How does a small protein hold on to a surface where exposed hydrophobic side chains sit among charges, amides and open stretches of backbone? Each kind of group asks for a different partner, and one fold has to present them together. That is the problem posed by our target, stage V sporulation protein G from Halanaerobium.

Here is the target sequence: MKITDVRVFPVDINGSLVRAYATVTFDDAFVIREMRVIEGKNGTFLSMPSRRKRNGNYQDICFPISAKLRDLMENEVLEKFNGLLESA

We start from this 94-residue minibinder: GPDEAQVSIRVDEDLDGRVHLSVYRPPGVRLSDDAKVSATVRKPDGSSFPIREDVTRDELARRLSEELGVPLENAQEQLADPDGFGRLTFPLAR

The two are predicted to dock like this:
């Protein structure tokens, strides 16, 4: 699988830890939407689309299985996010 | 072998105190209930520690609870889900 497009949409929502929404397109053929850049204790990180379970926990519904793909997706999104901050 | 695997575990904590516990495996690796795994665990502060001894899934859940303070049942939920080698997000017990 090859990342062929990354889009990042910064947001400024009071009381929210979400700093941006993102999409990633693979092979010009498959898109994941509703990824989020989350403010964490030690910097921002990428969150996958998720749903709320009956027990109140959230579970990813679309996600990379391997750490290598996870890192690639996160690095691509965060690089674009940080680039938008610098140009603003 | 097929009864031994290495997994990567990543823990992120957001500013609301929710834990984002992620488990990754090598592509094509399937883990039986009796399989033993070793792990590398990345903590929210970016530091890492290994679980180099081969442990069962139940032992891994207990170890994550002890080392990271995550509730045991949430670690068990993540590790028991046959499709759930992704991310589980839950509040950290204080």
């Amino acid at each position: 699988m090859k990342i062929t497009d990354v889009r990042v949409f910064p947001v400024d929502i009071n009381g929210s830890l979400v700093r941006a929404y993102a999409t990633v397109t693979f092979d010009d053929a498959f898109v994941i939407r509703e990824m989020r850049v989350i403010e964490g204790k030690n910097g921002t990180f990428l969150s996958m689309p998720s749903r709320r379970k009956r027990n109140g926990n959230y579970q990813d519904i679309c996600f990379p299985i391997s750490a290598k793909l996870r890192d690639l997706m996160e690095n691509e999104v965060l690089e674009k996010f940080n680039g938008l901050l610098e140009s603003a | 072998g097929p009864d031994e695997a290495q997994v990567s575990i990543r823990v992120d904590e957001d500013l609301d105190g929710r834990v984002h516990l992620s488990v990754y495996r090598p592509p094509g690796v399937r883990l039986s209930d009796d399989a033993k795994v070793s792990a590398t665990v990345r903590k929210p502060d970016g530091s890492s520690f290994p679980i180099r001894e081969d442990v069962t899934r139940d032992e891994l859940a207990r170890r994550l609870s002890e080392e990271l303070g995550v509730p045991l049942e949430n670690a068990q939920e993540q590790l028991a889900d046959p499709d759930g080698f992704g991310r589980l997000t839950f509040p950290l017990a204080r």

Every structure and binding verdict here comes from computation, with no experiment behind it. At each step a script mutates the best design so far, which I call the incumbent. I always mark target residues as such; all others belong to the binder.

## Step 1: S8D and R87S

S8, on strand 1, grazes target A67. R87, on strand 5, pairs backbones with target D60, hydrogen-bonds to the backbone of target L46 and lies near target R70.

In this variant, predicted recognition of the target is greatly improved, and both mutations carry forward. D8 rests against target A67, S87 keeps the backbone pairing, and R10 gains a salt bridge to target D71. Removing a positive charge beside target R70 plausibly helps, though D8 may share the credit.

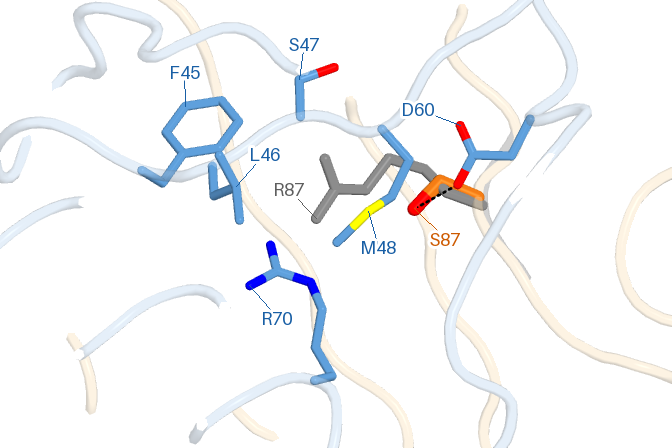
R87S with target L46, D60 and R70, showing the old side chain in gray, the new in orange and target residues in blue. These views use one predicted model apiece and draw its polar contacts as dashes; the text goes by what most predictions agree on, which may be fewer bonds.

## Step 2: D12N and D81E

D12, on strand 1, lies against target F45. The loop residue D81 has no stable partner in the incumbent.

Predicted binding after these mutations is improved, so we keep both. N12 stays on target F45 and E81 reaches target Q59, although R10 loses its salt bridge to target E74. A neutral amide may suit the aromatic neighbour better, or glutamate's extra reach may be what counts.

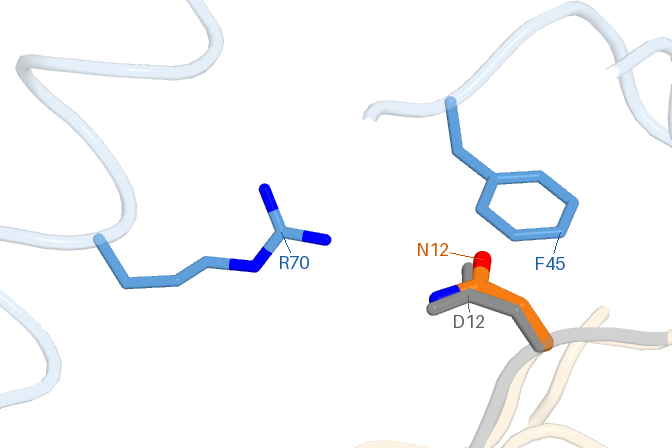
D12N with target F45 and R70.

## Step 3: G17N and N74D

G17, on strand 2, makes no lasting contact, while N74, on helix 2, hydrogen-bonds to target N57.

The prediction flags this pair as tighter, and it becomes the incumbent. D74 keeps that hydrogen bond and N17 finds no partner, so the contacts leave the gain unexplained.

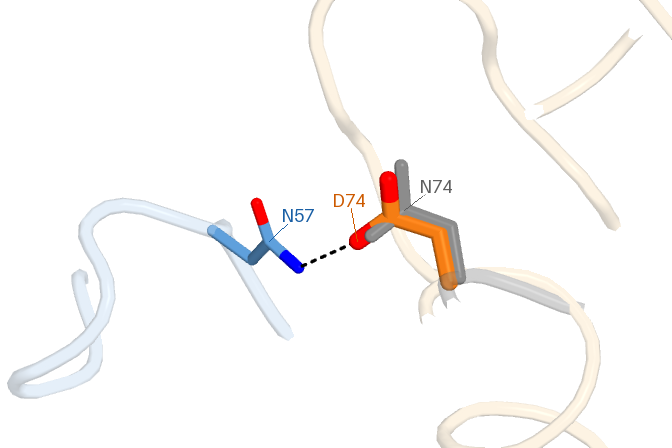
N74D with target N57.

## Step 4: D14L and R25P

D14, on strand 1, touches target L17 and F45. R25, in a loop, rests on target I65 and bonds to its backbone.

On evaluation, this binder is predicted to bind more weakly than the incumbent. L14 adds contact with target I38, but P25 only brushes target I65. Proline has no amide hydrogen to donate, and the lost backbone bond may outweigh anything leucine offers.

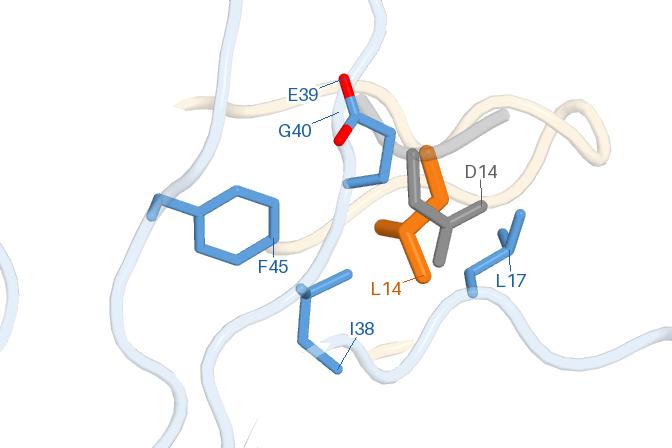
D14L with target L17, I38 and F45.

## Step 5: E77Q and S87I

E77, on helix 2, forms a salt bridge with target K53 and hydrogen bonds with target N55 and N57. S87 pairs backbones with target D60.

Set against the incumbent, this variant is a far weaker binder in the prediction. It cannot be placed reliably on the target, so lost charge and added bulk are only candidate explanations.

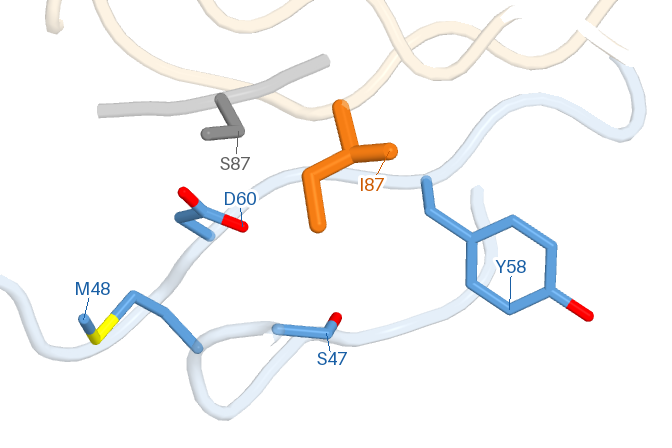
S87I with target S47, M48, Y58 and D60.

## Step 6: E77D and E81S

Both side chains get shorter. E77 bonds to target K53, N55 and N57, while E81 now just skims target K53 and Q59.

Modelled recognition is much poorer than in the incumbent. Neither new residue holds a contact, and D74 picks up target K53 and N55 instead. Aspartate preserves the charge at 77, so reach may matter there, although E81S clouds that reading.

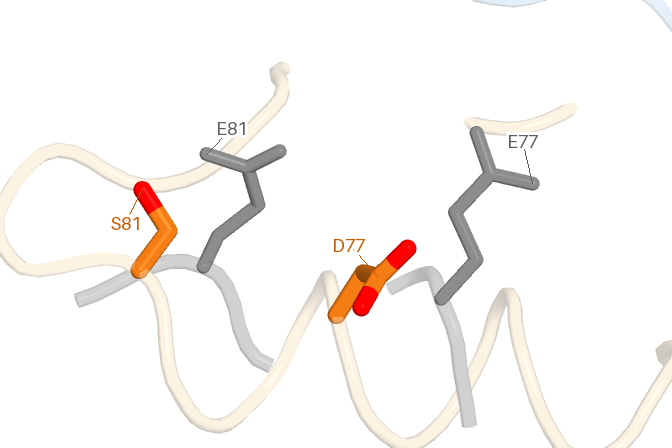
E77D and E81S, with the old binder laid onto the new pose.

## Step 7: E13Y and G86A

E13, on strand 1, lies against target K41 and pairs with its backbone. G86, in a loop, lightly touches target D60 and F63.

Computed binding after this pair is sharply reduced. Y13 keeps the contacts with target K41 and A86 meets target F63, but Y24 loses its packing against target I65 and R25 its backbone bond there. Perhaps even a methyl group at 86 shifts how the binder sits.

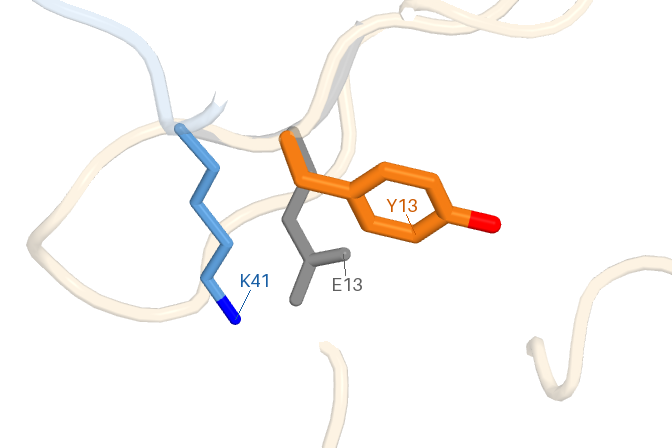
E13Y with target K41.

## Step 8: N12F and Y24N

N12 sits on target F45. Y24, on strand 2, spreads across target I65, S66, A67 and R70, hydrogen-bonding to that arginine.

This variant is flagged as much looser in the prediction. F12 still touches target F45, but N24 retains only target S66 and A67. The small amide probably cannot cover the surface that tyrosine spans.

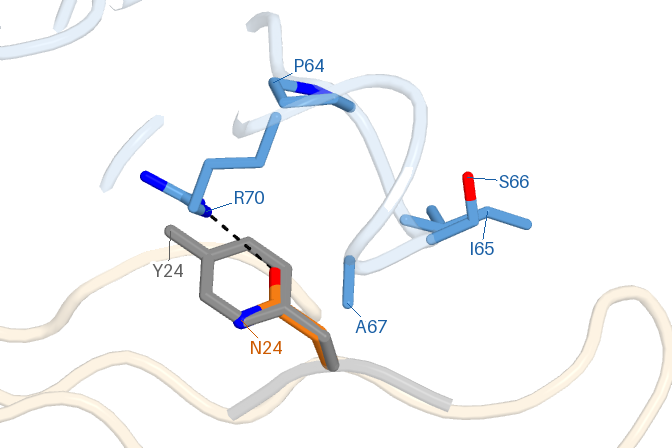
Y24N with target I65, S66, A67 and R70.

## Step 9: R10Y and E77M

Here the old residues both make salt bridges: R10, on strand 1, with target D71, and E77 with target K53.

We evaluate the pair, and it is expected to bind far more weakly. Y10 leans on target R70 and hydrogen-bonds to target D71, while M77 has no steady partner. Neutral side chains seem to be poor substitutes at one or both sites.

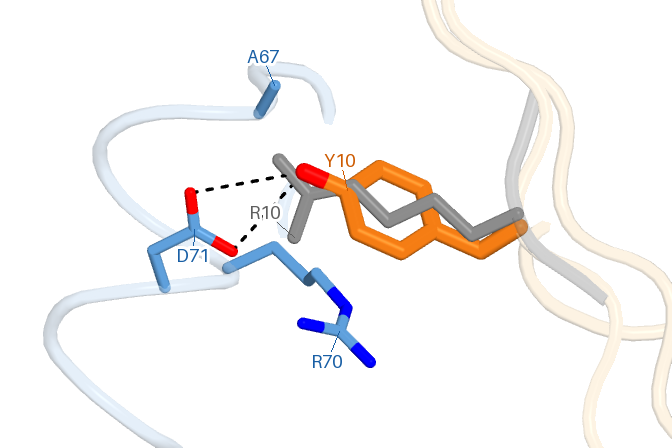
R10Y with target A67, R70 and D71.

## Step 10: R25Y and E77S

R25 holds target I65 by packing and a backbone bond, and E77 engages target K53, N55 and N57.

Beside the incumbent, this is a much weaker predicted binder. Y25 only grazes target I65, and S77 makes no stable contact. Serine is presumably too short, and tyrosine may disturb the loop, loosening separate parts of the interface together.

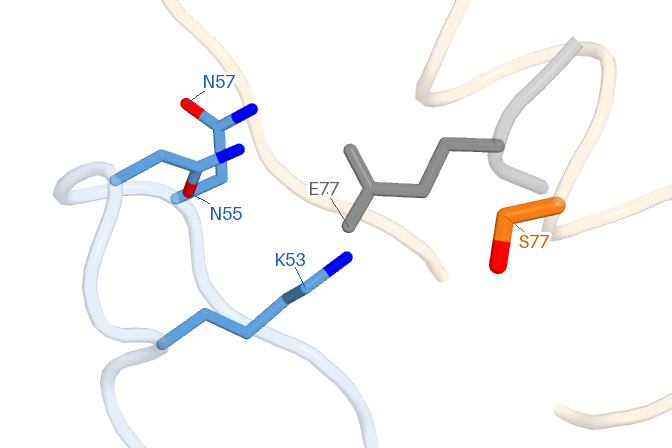
E77S with target K53, N55 and N57.

## Step 11: G86F and L88Q

G86 sits lightly by target D60 and F63. L88, on strand 5, rests against target N57 and Q59.

In this variant, predicted recognition is far poorer. F86 contacts target Q59 and F63, and Q88 trades leucine's packing for a hydrogen bond to target K53. Meanwhile R25 and P27 come away from target I65 and S66, suggesting that the new contacts come at the price of the original fit.

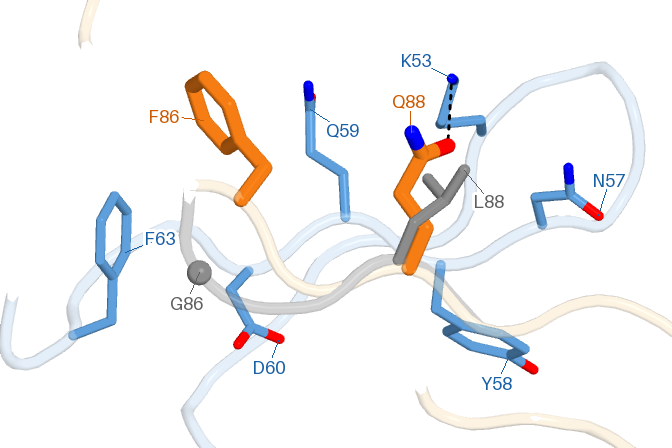
G86F and L88Q with target K53, N57, Q59 and F63.

## Step 12: E13R and E77P

Each glutamate meets a lysine: E13 pairs backbones with target K41, and E77 bridges to target K53.

Expected binding afterwards is greatly reduced, and no trustworthy arrangement of the complex emerges. On chemistry alone, arginine might repel target K41, while proline removes a charge and could distort helix 2.

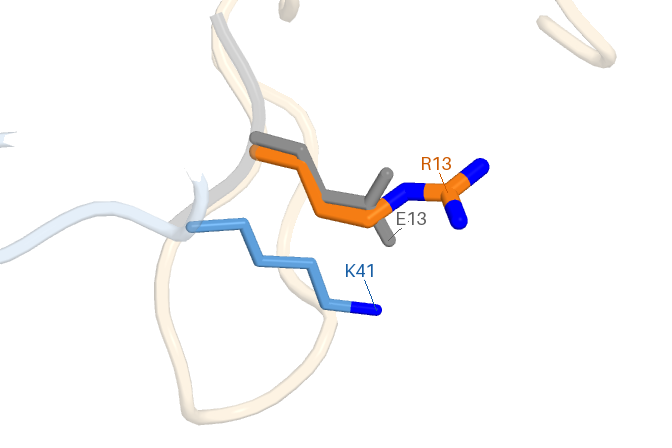
E13R with target K41.

## Step 13: E77K and P91A

This reverses the charge facing target K53, N55 and N57. It also replaces P91, on strand 5, which brushes target N57.

The computation flags it as far looser than the incumbent. Neither K77 nor A91 keeps a contact, and Y24 loses its hydrogen bond to target R70. Repulsion between K77 and target K53 is a likely contributor.

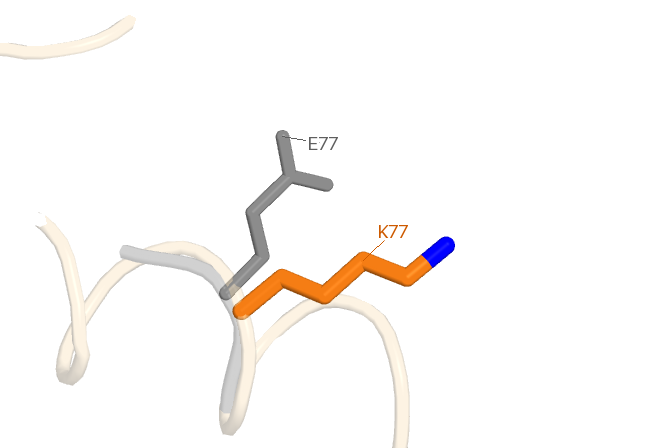
E77K, with the old binder superimposed on the new pose.

## Step 14: Y24F and G86W

Y24 covers target I65, S66 and A67 and hydrogen-bonds to target R70. G86 just reaches target D60 and F63.

Once evaluated, this binder is predicted to bind much more weakly. There is no dependable pose to inspect. The missing hydroxyl, the bulky indole in place of glycine, or both could be responsible.

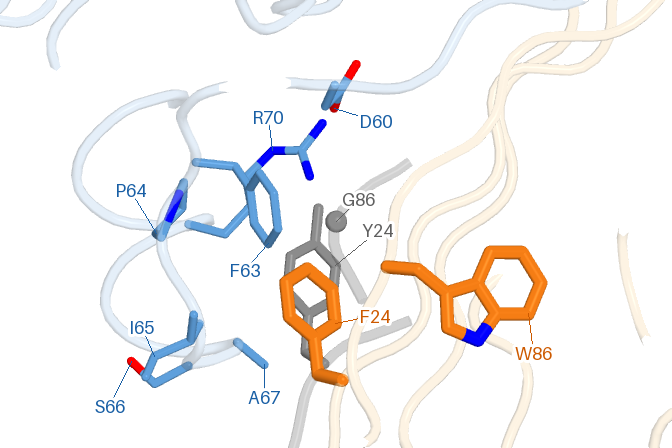
Y24F and G86W with target D60, F63, I65 and R70.

## Step 15: H20L and E81Y

H20, on strand 2, lies against target F45, while E81 skims target K53 and Q59.

Set against the incumbent, the variant is modelled as a far weaker binder. Its placement is uncertain, so contacts cannot tell us why.

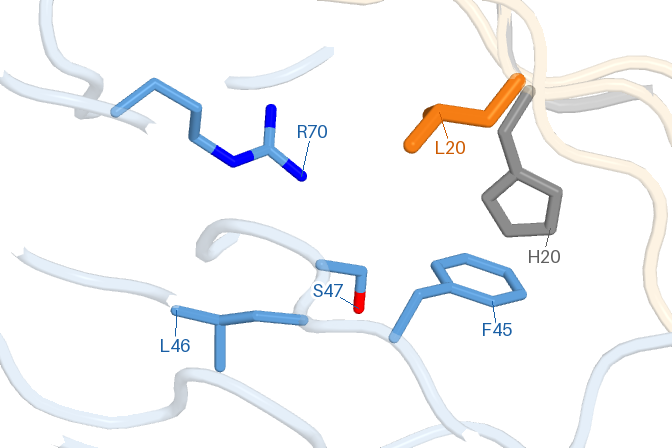
H20L with target F45, L46, S47 and R70.

## Step 16: N12V and S87R

N12 touches target F45. S87, paired with the backbone of target D60, returns to its starting identity.

Predicted recognition is much poorer here. V12 stays on target F45 and R87 keeps the backbone pairing, but its positive charge is again close to target R70. That supports the repulsion we inferred in step 1, without isolating it.

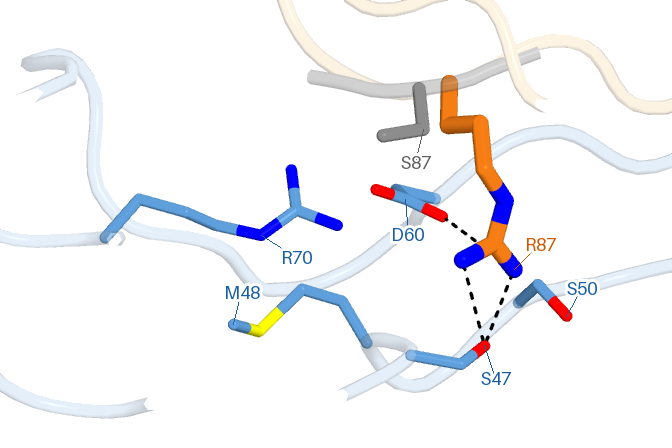
S87R with target S47, D60 and R70.

## Step 17: E77Q and E81T

Both acids become neutral. E77 bonds to target K53, N55 and N57, and E81 lightly touches target K53 and Q59.

Modelled binding after the change is steeply reduced. Q77 merely grazes target K53, and T81 has no lasting contact. Glutamine is about as long as glutamate, which suggests that position 77 needs charge as well as reach.

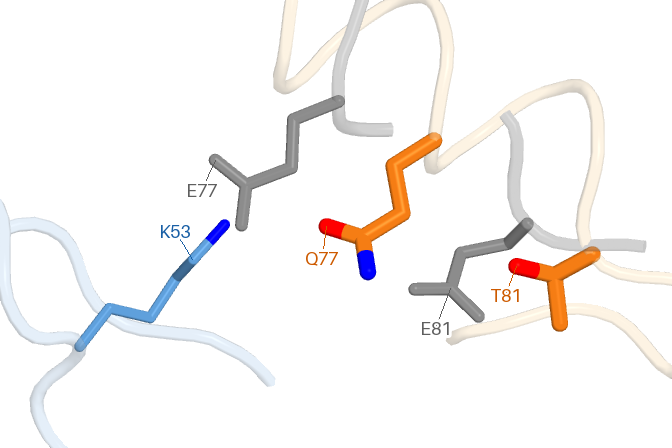
E77Q and E81T with target K53, the old binder overlaid on the new pose.

## Step 18: D45S and F90M

These residues sit at the margins. D45, in a loop, brushes target N42, and F90, on strand 5, brushes target N57.

The pair is flagged as much looser by the prediction. Both light contacts persist, yet D8 leaves target A67 and R25 leaves target I65. The local contacts do not explain this; an indirect effect on the binder's shape is possible.

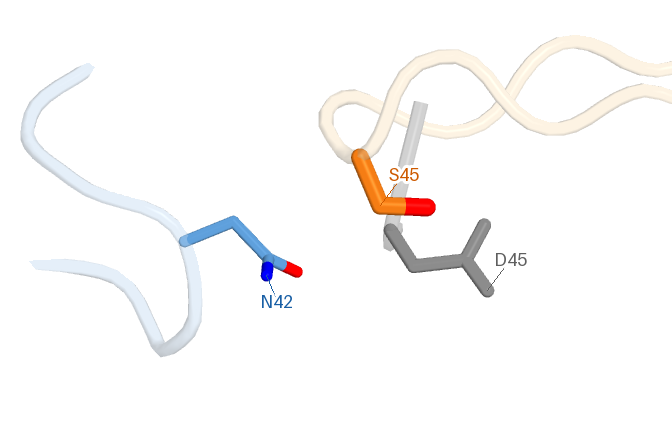
D45S with target N42.

## Step 19: E77K and E81H

E77 bridges to target K53, and E81 lies at the edge of contact with target K53 and Q59.

On evaluation, this binder is expected to bind far more weakly than the incumbent. Neither replacement holds the target. D74 takes up a salt bridge with target K53, apparently without making up for the charge reversal.

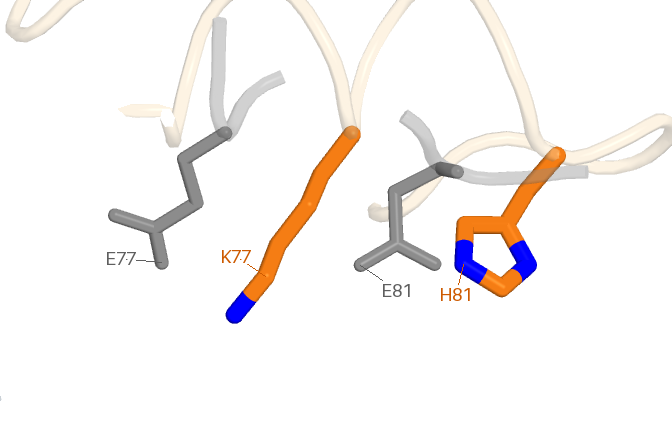
E77K and E81H, with the old binder laid over the new pose.

## What the target asks for

The best design is the incumbent from step 3, carrying S8D, D12N, G17N, N74D, D81E and R87S. It is predicted to bind far better than the start, and its modelled interface is confident.

Here is its sequence: GPDEAQVDIRVNEDLDNRVHLSVYRPPGVRLSDDAKVSATVRKPDGSSFPIREDVTRDELARRLSEELGVPLEDAQEQLAEPDGFGSLTFPLAR

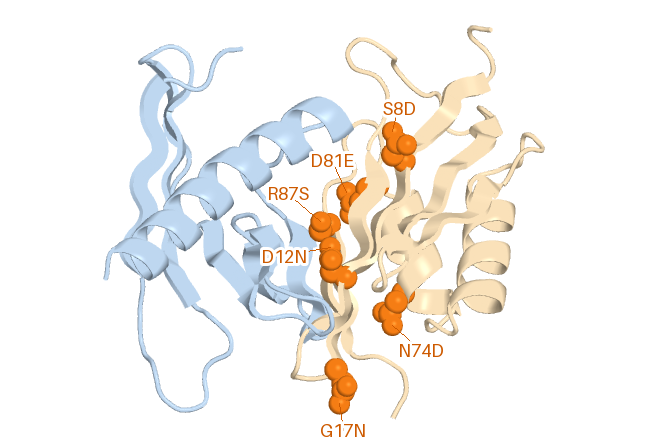
The whole final complex, with the target pale blue, the binder pale orange and side chains that differ from the start as orange spheres.

Since the mutations come in pairs, our lessons about single positions are inferences. The most consistent is that the predictions favor glutamate at 77, with the charge and length to engage target K53, N55 and N57, alongside D74 and E81. They also favor tyrosine at 24, spanning target I65, S66, A67 and R70, and a loop that keeps R25 bonded to the backbone of target I65.

On strand 5, S87 and T89 pair with the backbone of target D60 and Y58, while L88 supplies packing. The preference here is for a small, uncharged side chain at 87, with glycine before it. On strand 1, D8 meets target A67, R10 offers a positive charge to target D71, and E13 pairs with the backbone of target K41. Polar N12, D14 and H20 surround target F45.

The predictions argue against positive charge near target K53 or at position 87, bulk at 86, and proline or tyrosine at 25. Nor does any variant with a more hydrophobic residue beside target F45 come out ahead. What they favor is a binder that preserves its backbone pairing and meets the target's charges with side chains of suitable sign and reach.